# Substitutions in a minibinder against a PPOX class enzyme

The target was a PPOX class putative F420-dependent enzyme from Actinomycetota, or possibly one domain of it. Its binding site combined helices, strands and loops, with hydrophobic side chains lying among acidic and basic ones.

Target sequence: MLPNLDDAARARAETRLRDEHEVWITTVRSDGQPQSSPVGFLWDGHSVLIVSQPGSRKVRNLRENPRVALHLEVDRAGDGGDGGILTLEGVATVDPDPIGEREAAAYADKYEEEMRSAELTPEALFADYSAVIRVRPTRVRAY

Starting minibinder, 64 residues: SDFSDPEVRDADILMILIRKMFEAKARIATGTGSRAANEAELRALADIFQQAFVEKEKDLQKLL

Folding the sequences together gives this model.
């Protein structure tokens, strides 16, 4: 469950996390330099699942510093209401277990159109992107 | 963009570019925003995607 929001704001934020296909993840190098990249993700109601290559910069950074920031793209429909700005702070773990079959199916279902267009099968994706990152949100800001 | 960098042409980037192209096509179809701006964005995204996809294919050839 997302912390620090009233019920209406939480429901709106969860809708964006469920439906949107890109999130920016910021991780921190051992020398303190923040690095950001856009990634696919899956929201399961309590954590954000991200898959990555095991040798990626984000995985290397997380080995020494589990603190992350996430943000969605600013919703340009913004009339000062729903869906404008959404940022999260959290703690990430690199799960020692591989992605579960149910999660892999849900991820592939979410990205079915993109994967088909890129000629990328779920099997090929998860063989290459075998690092499983789970982010537990600790603070959320929605505007 | 430096498409020789593997992180620029990874699967996340390819999928994001495809989603952005779908969104631009949807705006054109619904008449949302400027048609000319949306068409220019779609062309730019398609160029970027093609370059990234070509470099990704080279990566796959190295695996064979």
């Amino acid at each position: 469950m997302l912390p620090n929001l009233d019920d209406a704001a939480r429901a709106r934020a969860e809708t964006r996390l469920r439906d949107e296909h890109e999130v920016w993840i910021t991780t921190v190098r051992s020398d303190g330099q923040p690095q950001s990249s856009p990634v696919g993700f899956l929201w399961d109601g309590h954590s954000v699942l991200i898959v990555s290559q095991p040798g990626s910069r984000k995985v290397r950074n997380l080995r020494e510093n589990p603190r992350v920031a996430l943000h969605l793209e600013v919703d340009r429909a913004g009339d000062g209401g729903d869906g404008g700005i959404l940022t999260l702070e959290g703690v990430a773990t690199v799960d020692p277990d591989p992605i579960g079959e149910r999660e892999a199916a849900a991820y592939a279902d979410k990205y079915e159109e993109e994967m088909r267009s890129a000629e990328l099968t779920p099997e090929a994706l998860f063989a290459d992107y075998s690092a499983v990152i789970r982010v537990r949100p600790t603070r959320v800001r929605a505007y | 963009s430096d498409f020789s960098d593997p992180e620029v042409r990874d699967a996340d980037i390819l999928m994001i570019l495809i989603r952005k192209m779908f969104e631009a096509k949807a705006r054109i179809a619904t008449g949302t925003g400027s048609r000319a701006a949306n068409e220019a964005e779609l062309r730019a995204l398609a160029d970027i995607f093609q370059q990234a996809f070509v470099e990704k294919e080279k990566d796959l050839q190295k695996l064979l």

All structures and outcomes here were computed, and experiments would be needed to confirm them. Each candidate was made from the incumbent, the best design so far, and ranked against it. The first incumbent was the starting design, which could not be placed reliably on the target.

## E7K+D10E+M15R+R19M

E7K+D10E+M15R+R19M ranked lower than the start. It reversed the charge at binder loop position 7, lengthened the acid at 10, and exchanged methionine and arginine within the first helix. Neither design had a dependable binding mode, so contacts could not explain the difference.

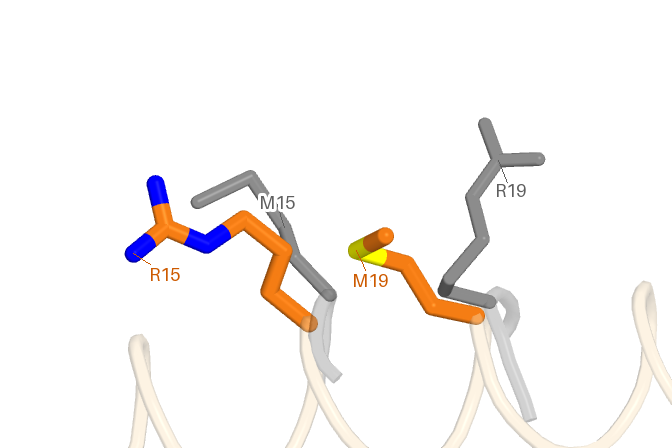
R19M and M15R with the old binder laid onto the new pose, old side chains gray and new ones orange; target residues, blue in close-ups, are too distant to appear. Only one of the repeated predictions is pictured each time, with dashes for its possible hydrogen bonds; the discussion ignores those that don't recur across predictions.

## M15R

M15R alone was computed to be unfavorable. It put a positive charge in place of a flexible, hydrophobic side chain on the binder's first helix. The placement remained uncertain, leaving the cause open.

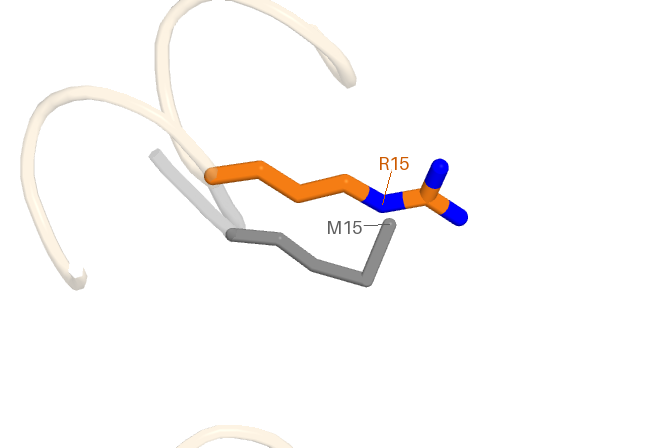
M15R with the old binder laid onto the new pose and no target residue in range.

## I18Q+R19T

With I18Q+R19T, predicted affinity decreased. The binder's hydrophobic Ile18 became polar, and Arg19 gave way to a short, beta-branched residue. Threonine generally suits helices less well than arginine, but there was no trustworthy interface to interpret.

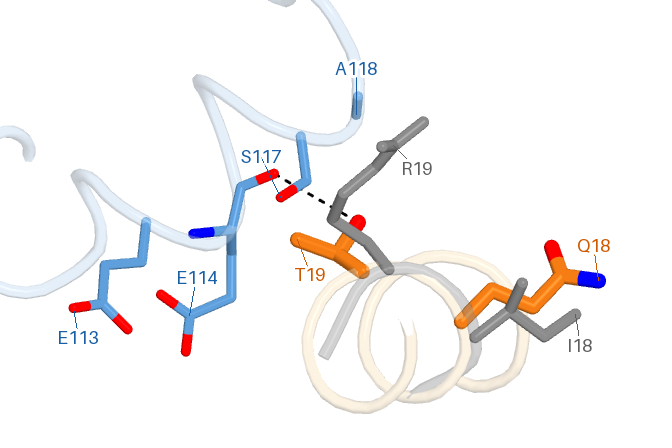
R19T and I18Q near target Glu113, Glu114, Ser117 and Ala118, with the old binder laid onto the new pose.

## D12Q+R19G

The D12Q+R19G candidate ranked lower. Both substitutions removed charges from the binder's first helix, and glycine may also have loosened it. The binder still had no well-defined position on the target.

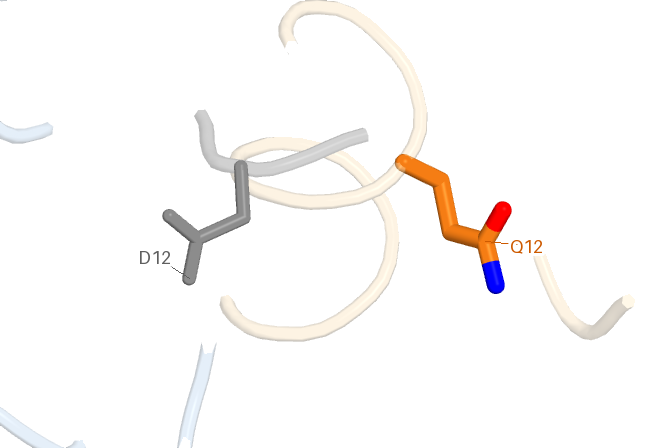
D12Q with the old binder overlaid on the new pose and no target residue nearby.

## I13E+R19N

I13E+R19N decreased predicted affinity. An acid replaced the binder's hydrophobic Ile13, and a short amide replaced Arg19. The modelled complex was too uncertain to implicate either, and the start remained the incumbent.

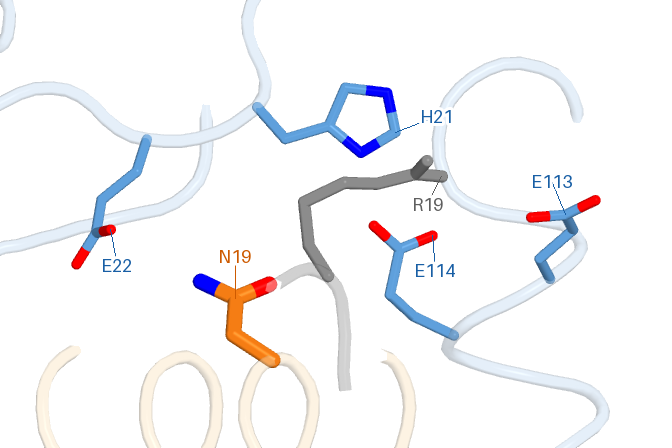
R19N beside target His21, Glu22, Glu113 and Glu114.

## D10N+I13V

D10N+I13V ranked far higher and became the incumbent. The binder now had a confident placement, with its Asn10 just grazing target Tyr129 and its Val13 lightly touching target Pro38.

Such faint contacts hardly explained so large a gain. Removing a loop charge or trimming a helix side chain by one carbon may have let neighboring residues settle against the target, but the effects were not separated.

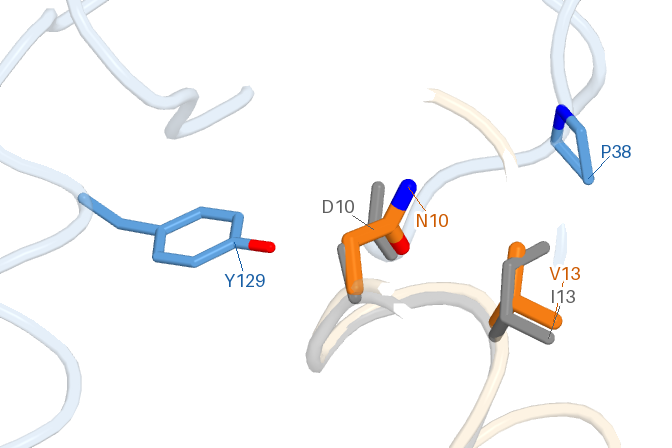
D10N and I13V with target Pro38 and Tyr129.

## K20R

K20R was computed to be unfavorable. Binder Lys20 had formed salt bridges with target Glu22 and Glu73, whereas arginine held no lasting contact. Binder Ile16 also lost its packing against target Val39. Since the charge was unchanged, the broader guanidinium group may have fitted less well in this design.

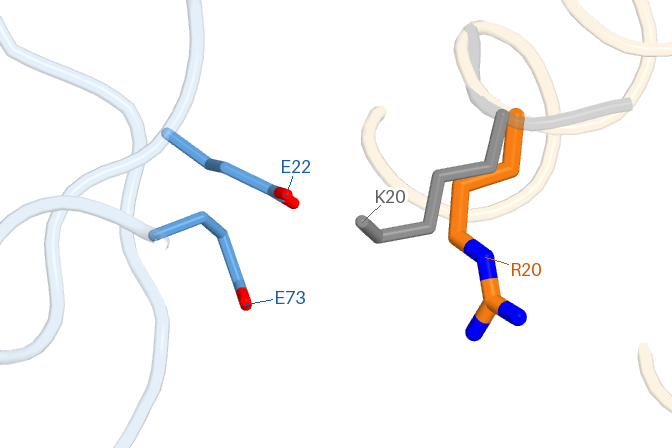
K20R beside target Glu22 and Glu73.

## V54P

V54P greatly increased predicted affinity and was carried forward. Neither valine nor proline at this binder loop position made sustained contact with the target. Elsewhere, binder Asp12 gained packing against target Tyr129, along with backbone and side-chain hydrogen bonds to it, while binder Glu7 stopped packing against target Ser56.

Proline restricts backbone motion, so it plausibly acted indirectly, favoring a binder shape that presented the first helix better.

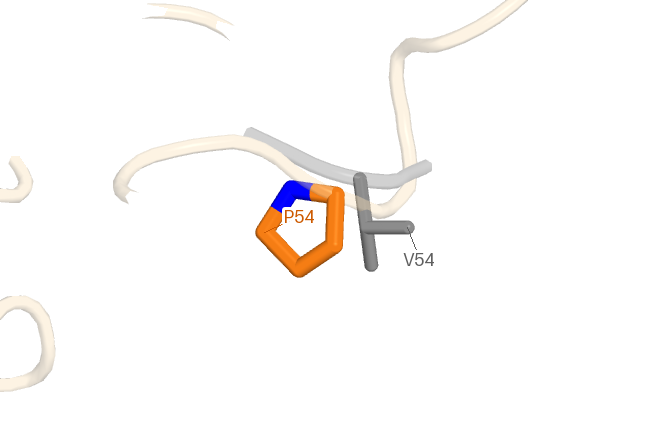
V54P, with no target residue close enough to draw.

## E7D+A11F+V13E+L14I

E7D+A11F+V13E+L14I ranked far lower, and the binding mode became uncertain. In the incumbent, Glu7 had hydrogen-bonded to the backbone of target Arg57 and formed a salt bridge with Lys58. Binder Ala11 and Leu14 had rested against target Tyr129 and Ala118, respectively. A shorter acid at 7 may have lacked reach, or a charge at 13 may have sat poorly beside target Pro38.

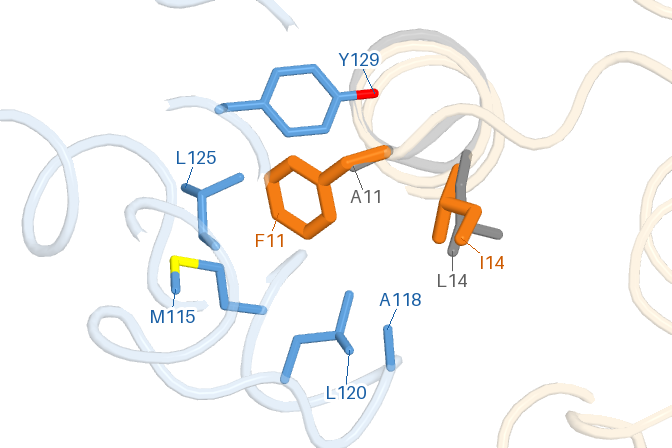
A11F and L14I among target Met115, Ala118, Leu120, Leu125 and Tyr129.

## D12H+L14Y+I18W+R19V

Predicted affinity decreased sharply with D12H+L14Y+I18W+R19V, and no reliable placement remained. Binder Asp12 had nestled against target Val39 and Tyr129 while hydrogen-bonding to the Gly40 backbone. Binder Leu14 and Ile18 had lain against the target helix around Ala118, and binder Arg19 had paired with target Glu113. Bulky rings may have crowded these surfaces, and valine could not supply a salt bridge.

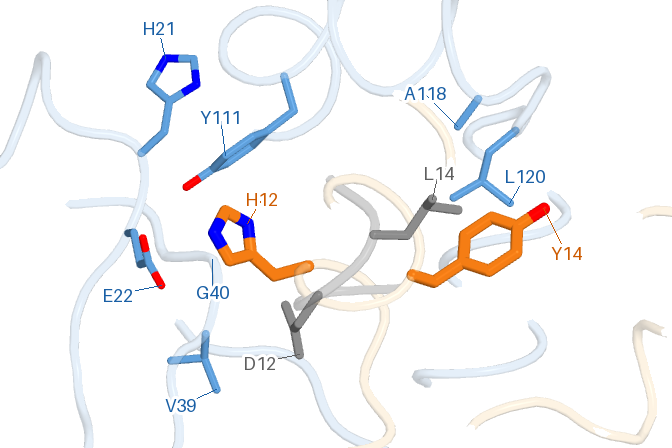
D12H and L14Y with target residues including Val39, Gly40, Tyr111 and Ala118.

## N10I+D12F+M15R+F22K

N10I+D12F+M15R+F22K was computed to be strongly unfavorable and left the interface undefined. Phenylalanine could not reproduce the side-chain hydrogen bonds of binder Asp12. Charges also replaced binder Met15, which had packed against target Glu114 and Met115, and binder Phe22, which had leaned on target Glu113. Any attraction to those acids apparently failed to offset the losses.

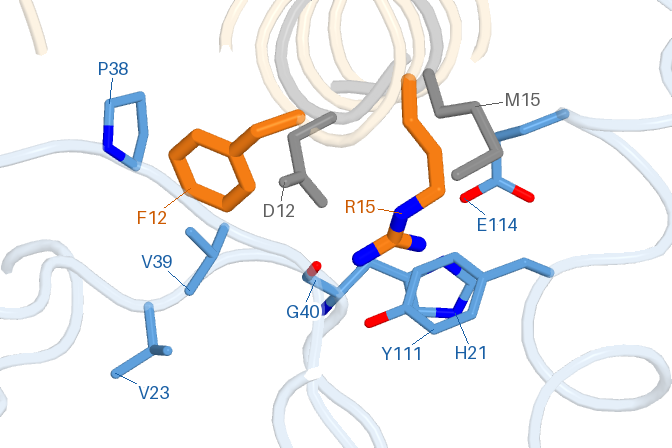
D12F and M15R laid onto the incumbent's pose, near target Val39, Gly40, Tyr111 and Glu114.

## D5E

D5E ranked lower. Binder Asp5 had formed a salt bridge with target Arg57, but glutamate only brushed target Gln53. Binder Glu7 lost its hydrogen bond to target Arg57 and its salt bridge with Lys58, and binder Asp12 lost its backbone hydrogen bond to target Tyr129. One extra methylene seemed enough to unsettle the loop's fit.

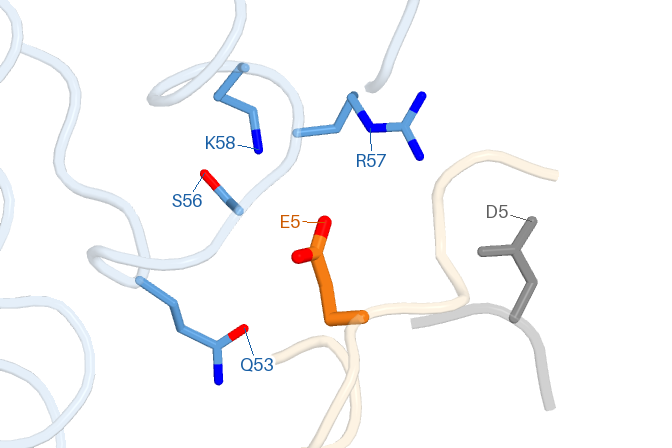
D5E near target Gln53, Ser56, Arg57 and Lys58, with the old binder laid onto the new pose.

## S1M+K20R+M21I+F22K

For S1M+K20R+M21I+F22K, predicted affinity decreased. Binder positions 1 and 21 made no persistent target contact before or after, and this time Arg20 kept the salt bridges to target Glu22 and Glu73. F22K exchanged packing against target Glu113 for a hydrogen bond to Ser117, while binder Asn10 gained one to target Tyr129. Losing the ring's packing may have mattered, though no substitution could be singled out.

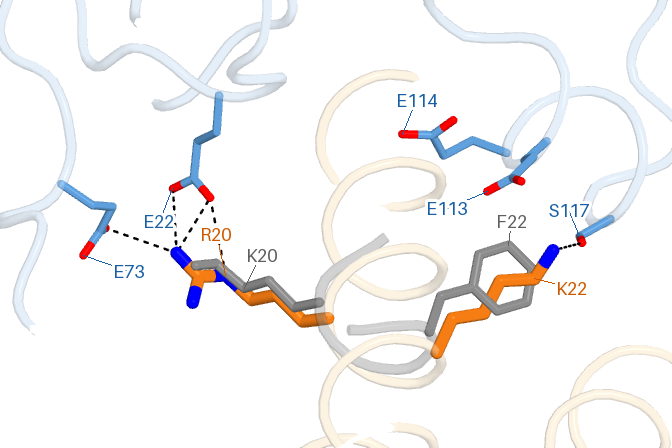
K20R and F22K with target Glu22, Glu73, Glu113, Glu114 and Ser117.

## D5K+A11G+L14E+L63R

D5K+A11G+L14E+L63R ranked much lower and could not be positioned with confidence. D5K reversed the charge that had paired with target Arg57, A11G removed a methyl group beside target Tyr129, and L14E put an acid where leucine had met target Ala118. Any of these could have hurt. Binder Leu63 had only skimmed target Ser117.

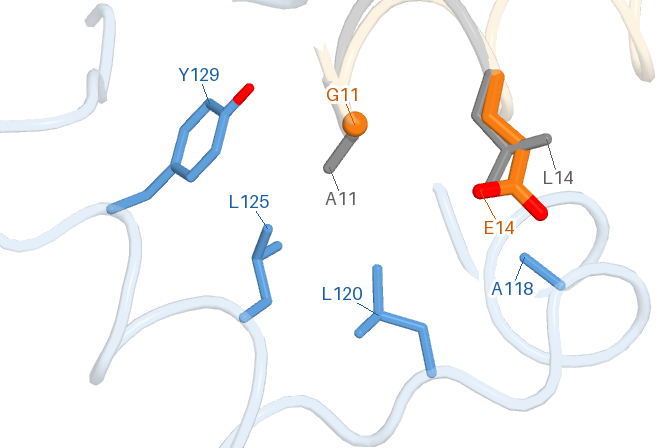
A11G and L14E laid onto the incumbent's pose, beside target Ala118, Leu120, Leu125 and Tyr129.

## A11V+L14M+A52L+D59I

A11V+L14M+A52L+D59I was computed to be favorable and became the incumbent. Binder Val11 kept alanine's contacts with target Tyr129 and also reached Leu120 and Leu125. Binder Met14 preserved the packing against target Ala118, while position 52 stayed off the interface. In the binder's third helix, Asp59 had sat near the like-charged target Glu119, whereas Ile59 packed against target Ala118.

Binder Met15 also gained contact with target Tyr111, although binder Asp12 lost its side-chain hydrogen bond to target Tyr129. Fuller hydrophobic packing and less repulsion were both plausible contributors.

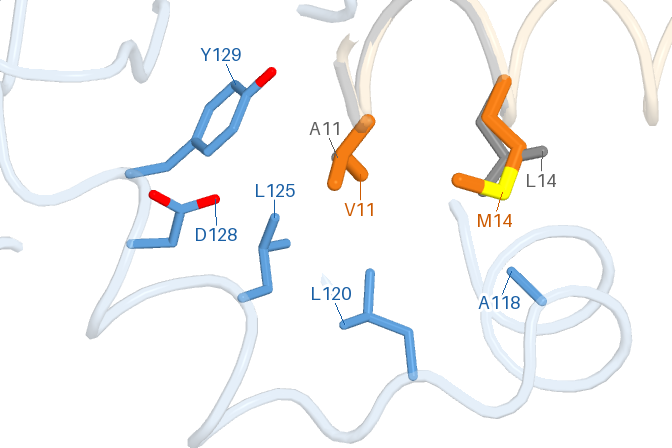
A11V and L14M among target Ala118, Leu120, Leu125, Asp128 and Tyr129.

## E7I+V11F+I16R+R19H

E7I+V11F+I16R+R19H greatly decreased predicted affinity. Binder Ile7 lacked glutamate's polar links to target Arg57 and Lys58, and binder His19 lacked arginine's salt bridges to target Glu113 and Glu114. Binder Arg16 gained salt bridges with target Glu22 and Glu73 but no longer packed against Val39.

Binder Phe11 kept valine's partners, yet its neighbor Asp12 lost contact with target Tyr129, and binder Met15 with target Tyr111. The new salt bridges apparently could not cover such widespread losses.

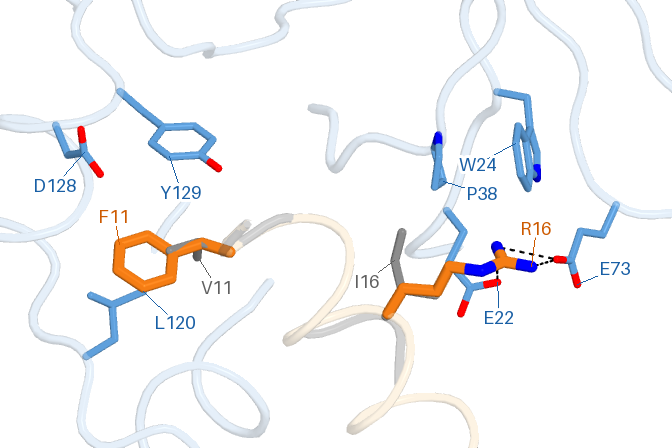
V11F and I16R with target residues including Glu22, Pro38, Glu73, Leu120 and Tyr129.

## D5V+V11A+M15E+F22Y

D5V+V11A+M15E+F22Y was computed to be highly unfavorable, with no dependable binding mode. The binder gave up the acid that had paired with target Arg57 and the valine that had reached target Leu120 and Leu125. M15E may have introduced repulsion from target Glu114, while F22Y added a hydroxyl of unknown effect.

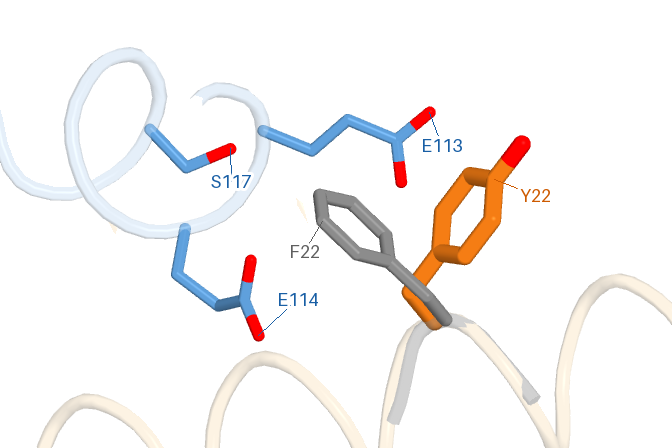
F22Y laid onto the incumbent's pose, near target Glu113, Glu114 and Ser117.

## N10L+R19K+F22R+I59N

N10L+R19K+F22R+I59N ranked far lower. Binder position 10 remained peripheral. Binder Lys19 still packed against target His21 and Glu114 but lost arginine's hydrogen bond and salt bridges. Binder Arg22 gained a salt bridge with target Glu113 and a hydrogen bond to Ser117, but approached the target's positive Arg116.

Binder Asn59 added hydrogen bonds to target Ser117 and Glu119, and binder Lys56 to target Ala118, while binder Lys62 lost its salt bridge with target Glu119. The added polar contacts seemed a poor trade for those lost.

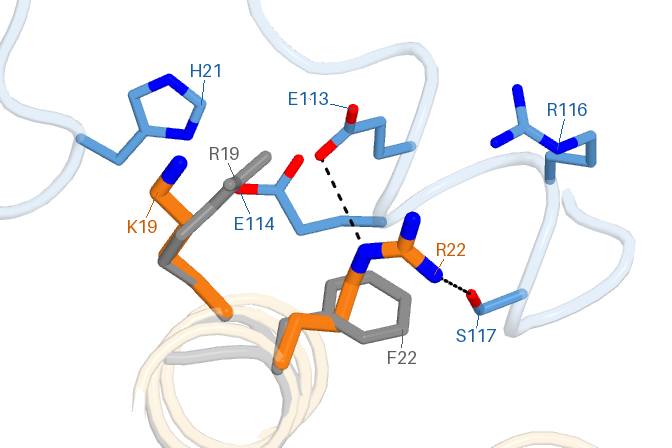
R19K and F22R with target His21, Glu113, Glu114, Arg116 and Ser117.

## D10N+A11V+I13V+L14M+A52L+V54P+D59I

The best design combined D10N+I13V, V54P and A11V+L14M+A52L+D59I. It ranked far higher than the start and had a confident predicted interface.

Final sequence: SDFSDPEVRNVDVMMILIRKMFEAKARIATGTGSRAANEAELRALADIFQQLFPEKEKILQKLL

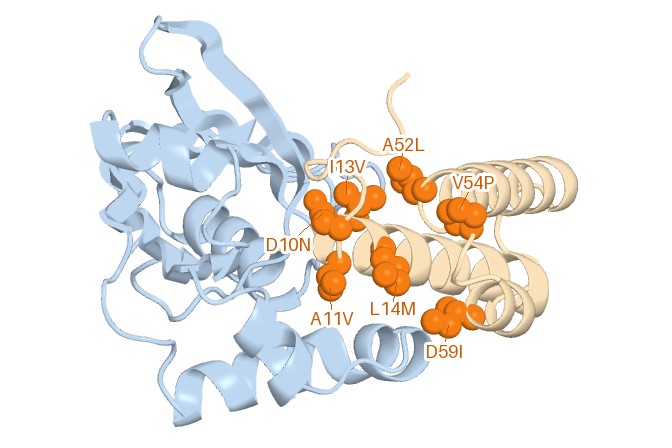
The final complex, with the target pale blue, the binder pale orange and side chains that differ from the start as orange spheres.

## What the predictions favored

The binder's first helix carried most of the interface. The predictions favored moderately sized hydrophobic residues there: Val11 against target Leu120, Leu125 and Tyr129, Ile16 against target Pro38 and Val39, and Met14, Met15 and Ile18 along the target helix spanning Tyr111 to Ala118. Binder Phe22 and Ile59 extended that packing. These preferences were inferred largely from contacts and combined substitutions.

Polar positions appeared to need the proper shape as well as charge. Binder Asp5 and Glu7 matched target Arg57 and Lys58, and binder Asp12 hydrogen-bonded to target Gly40 and Tyr129. The target's acids paired with basic binder residues: Glu113 and Glu114 with Arg19, Glu22 and Glu73 with Lys20, and Glu119 with Lys62. Binder Asn10 and Val13 were favored together at the margin, as was Pro54 away from the interface.

The predictions argued against even the conservative D5E and K20R. They also disfavored combinations that replaced binder Arg19, put rings at 11, 12, 14 or 18, or placed charges at 13, 14, 15, 16 or 22.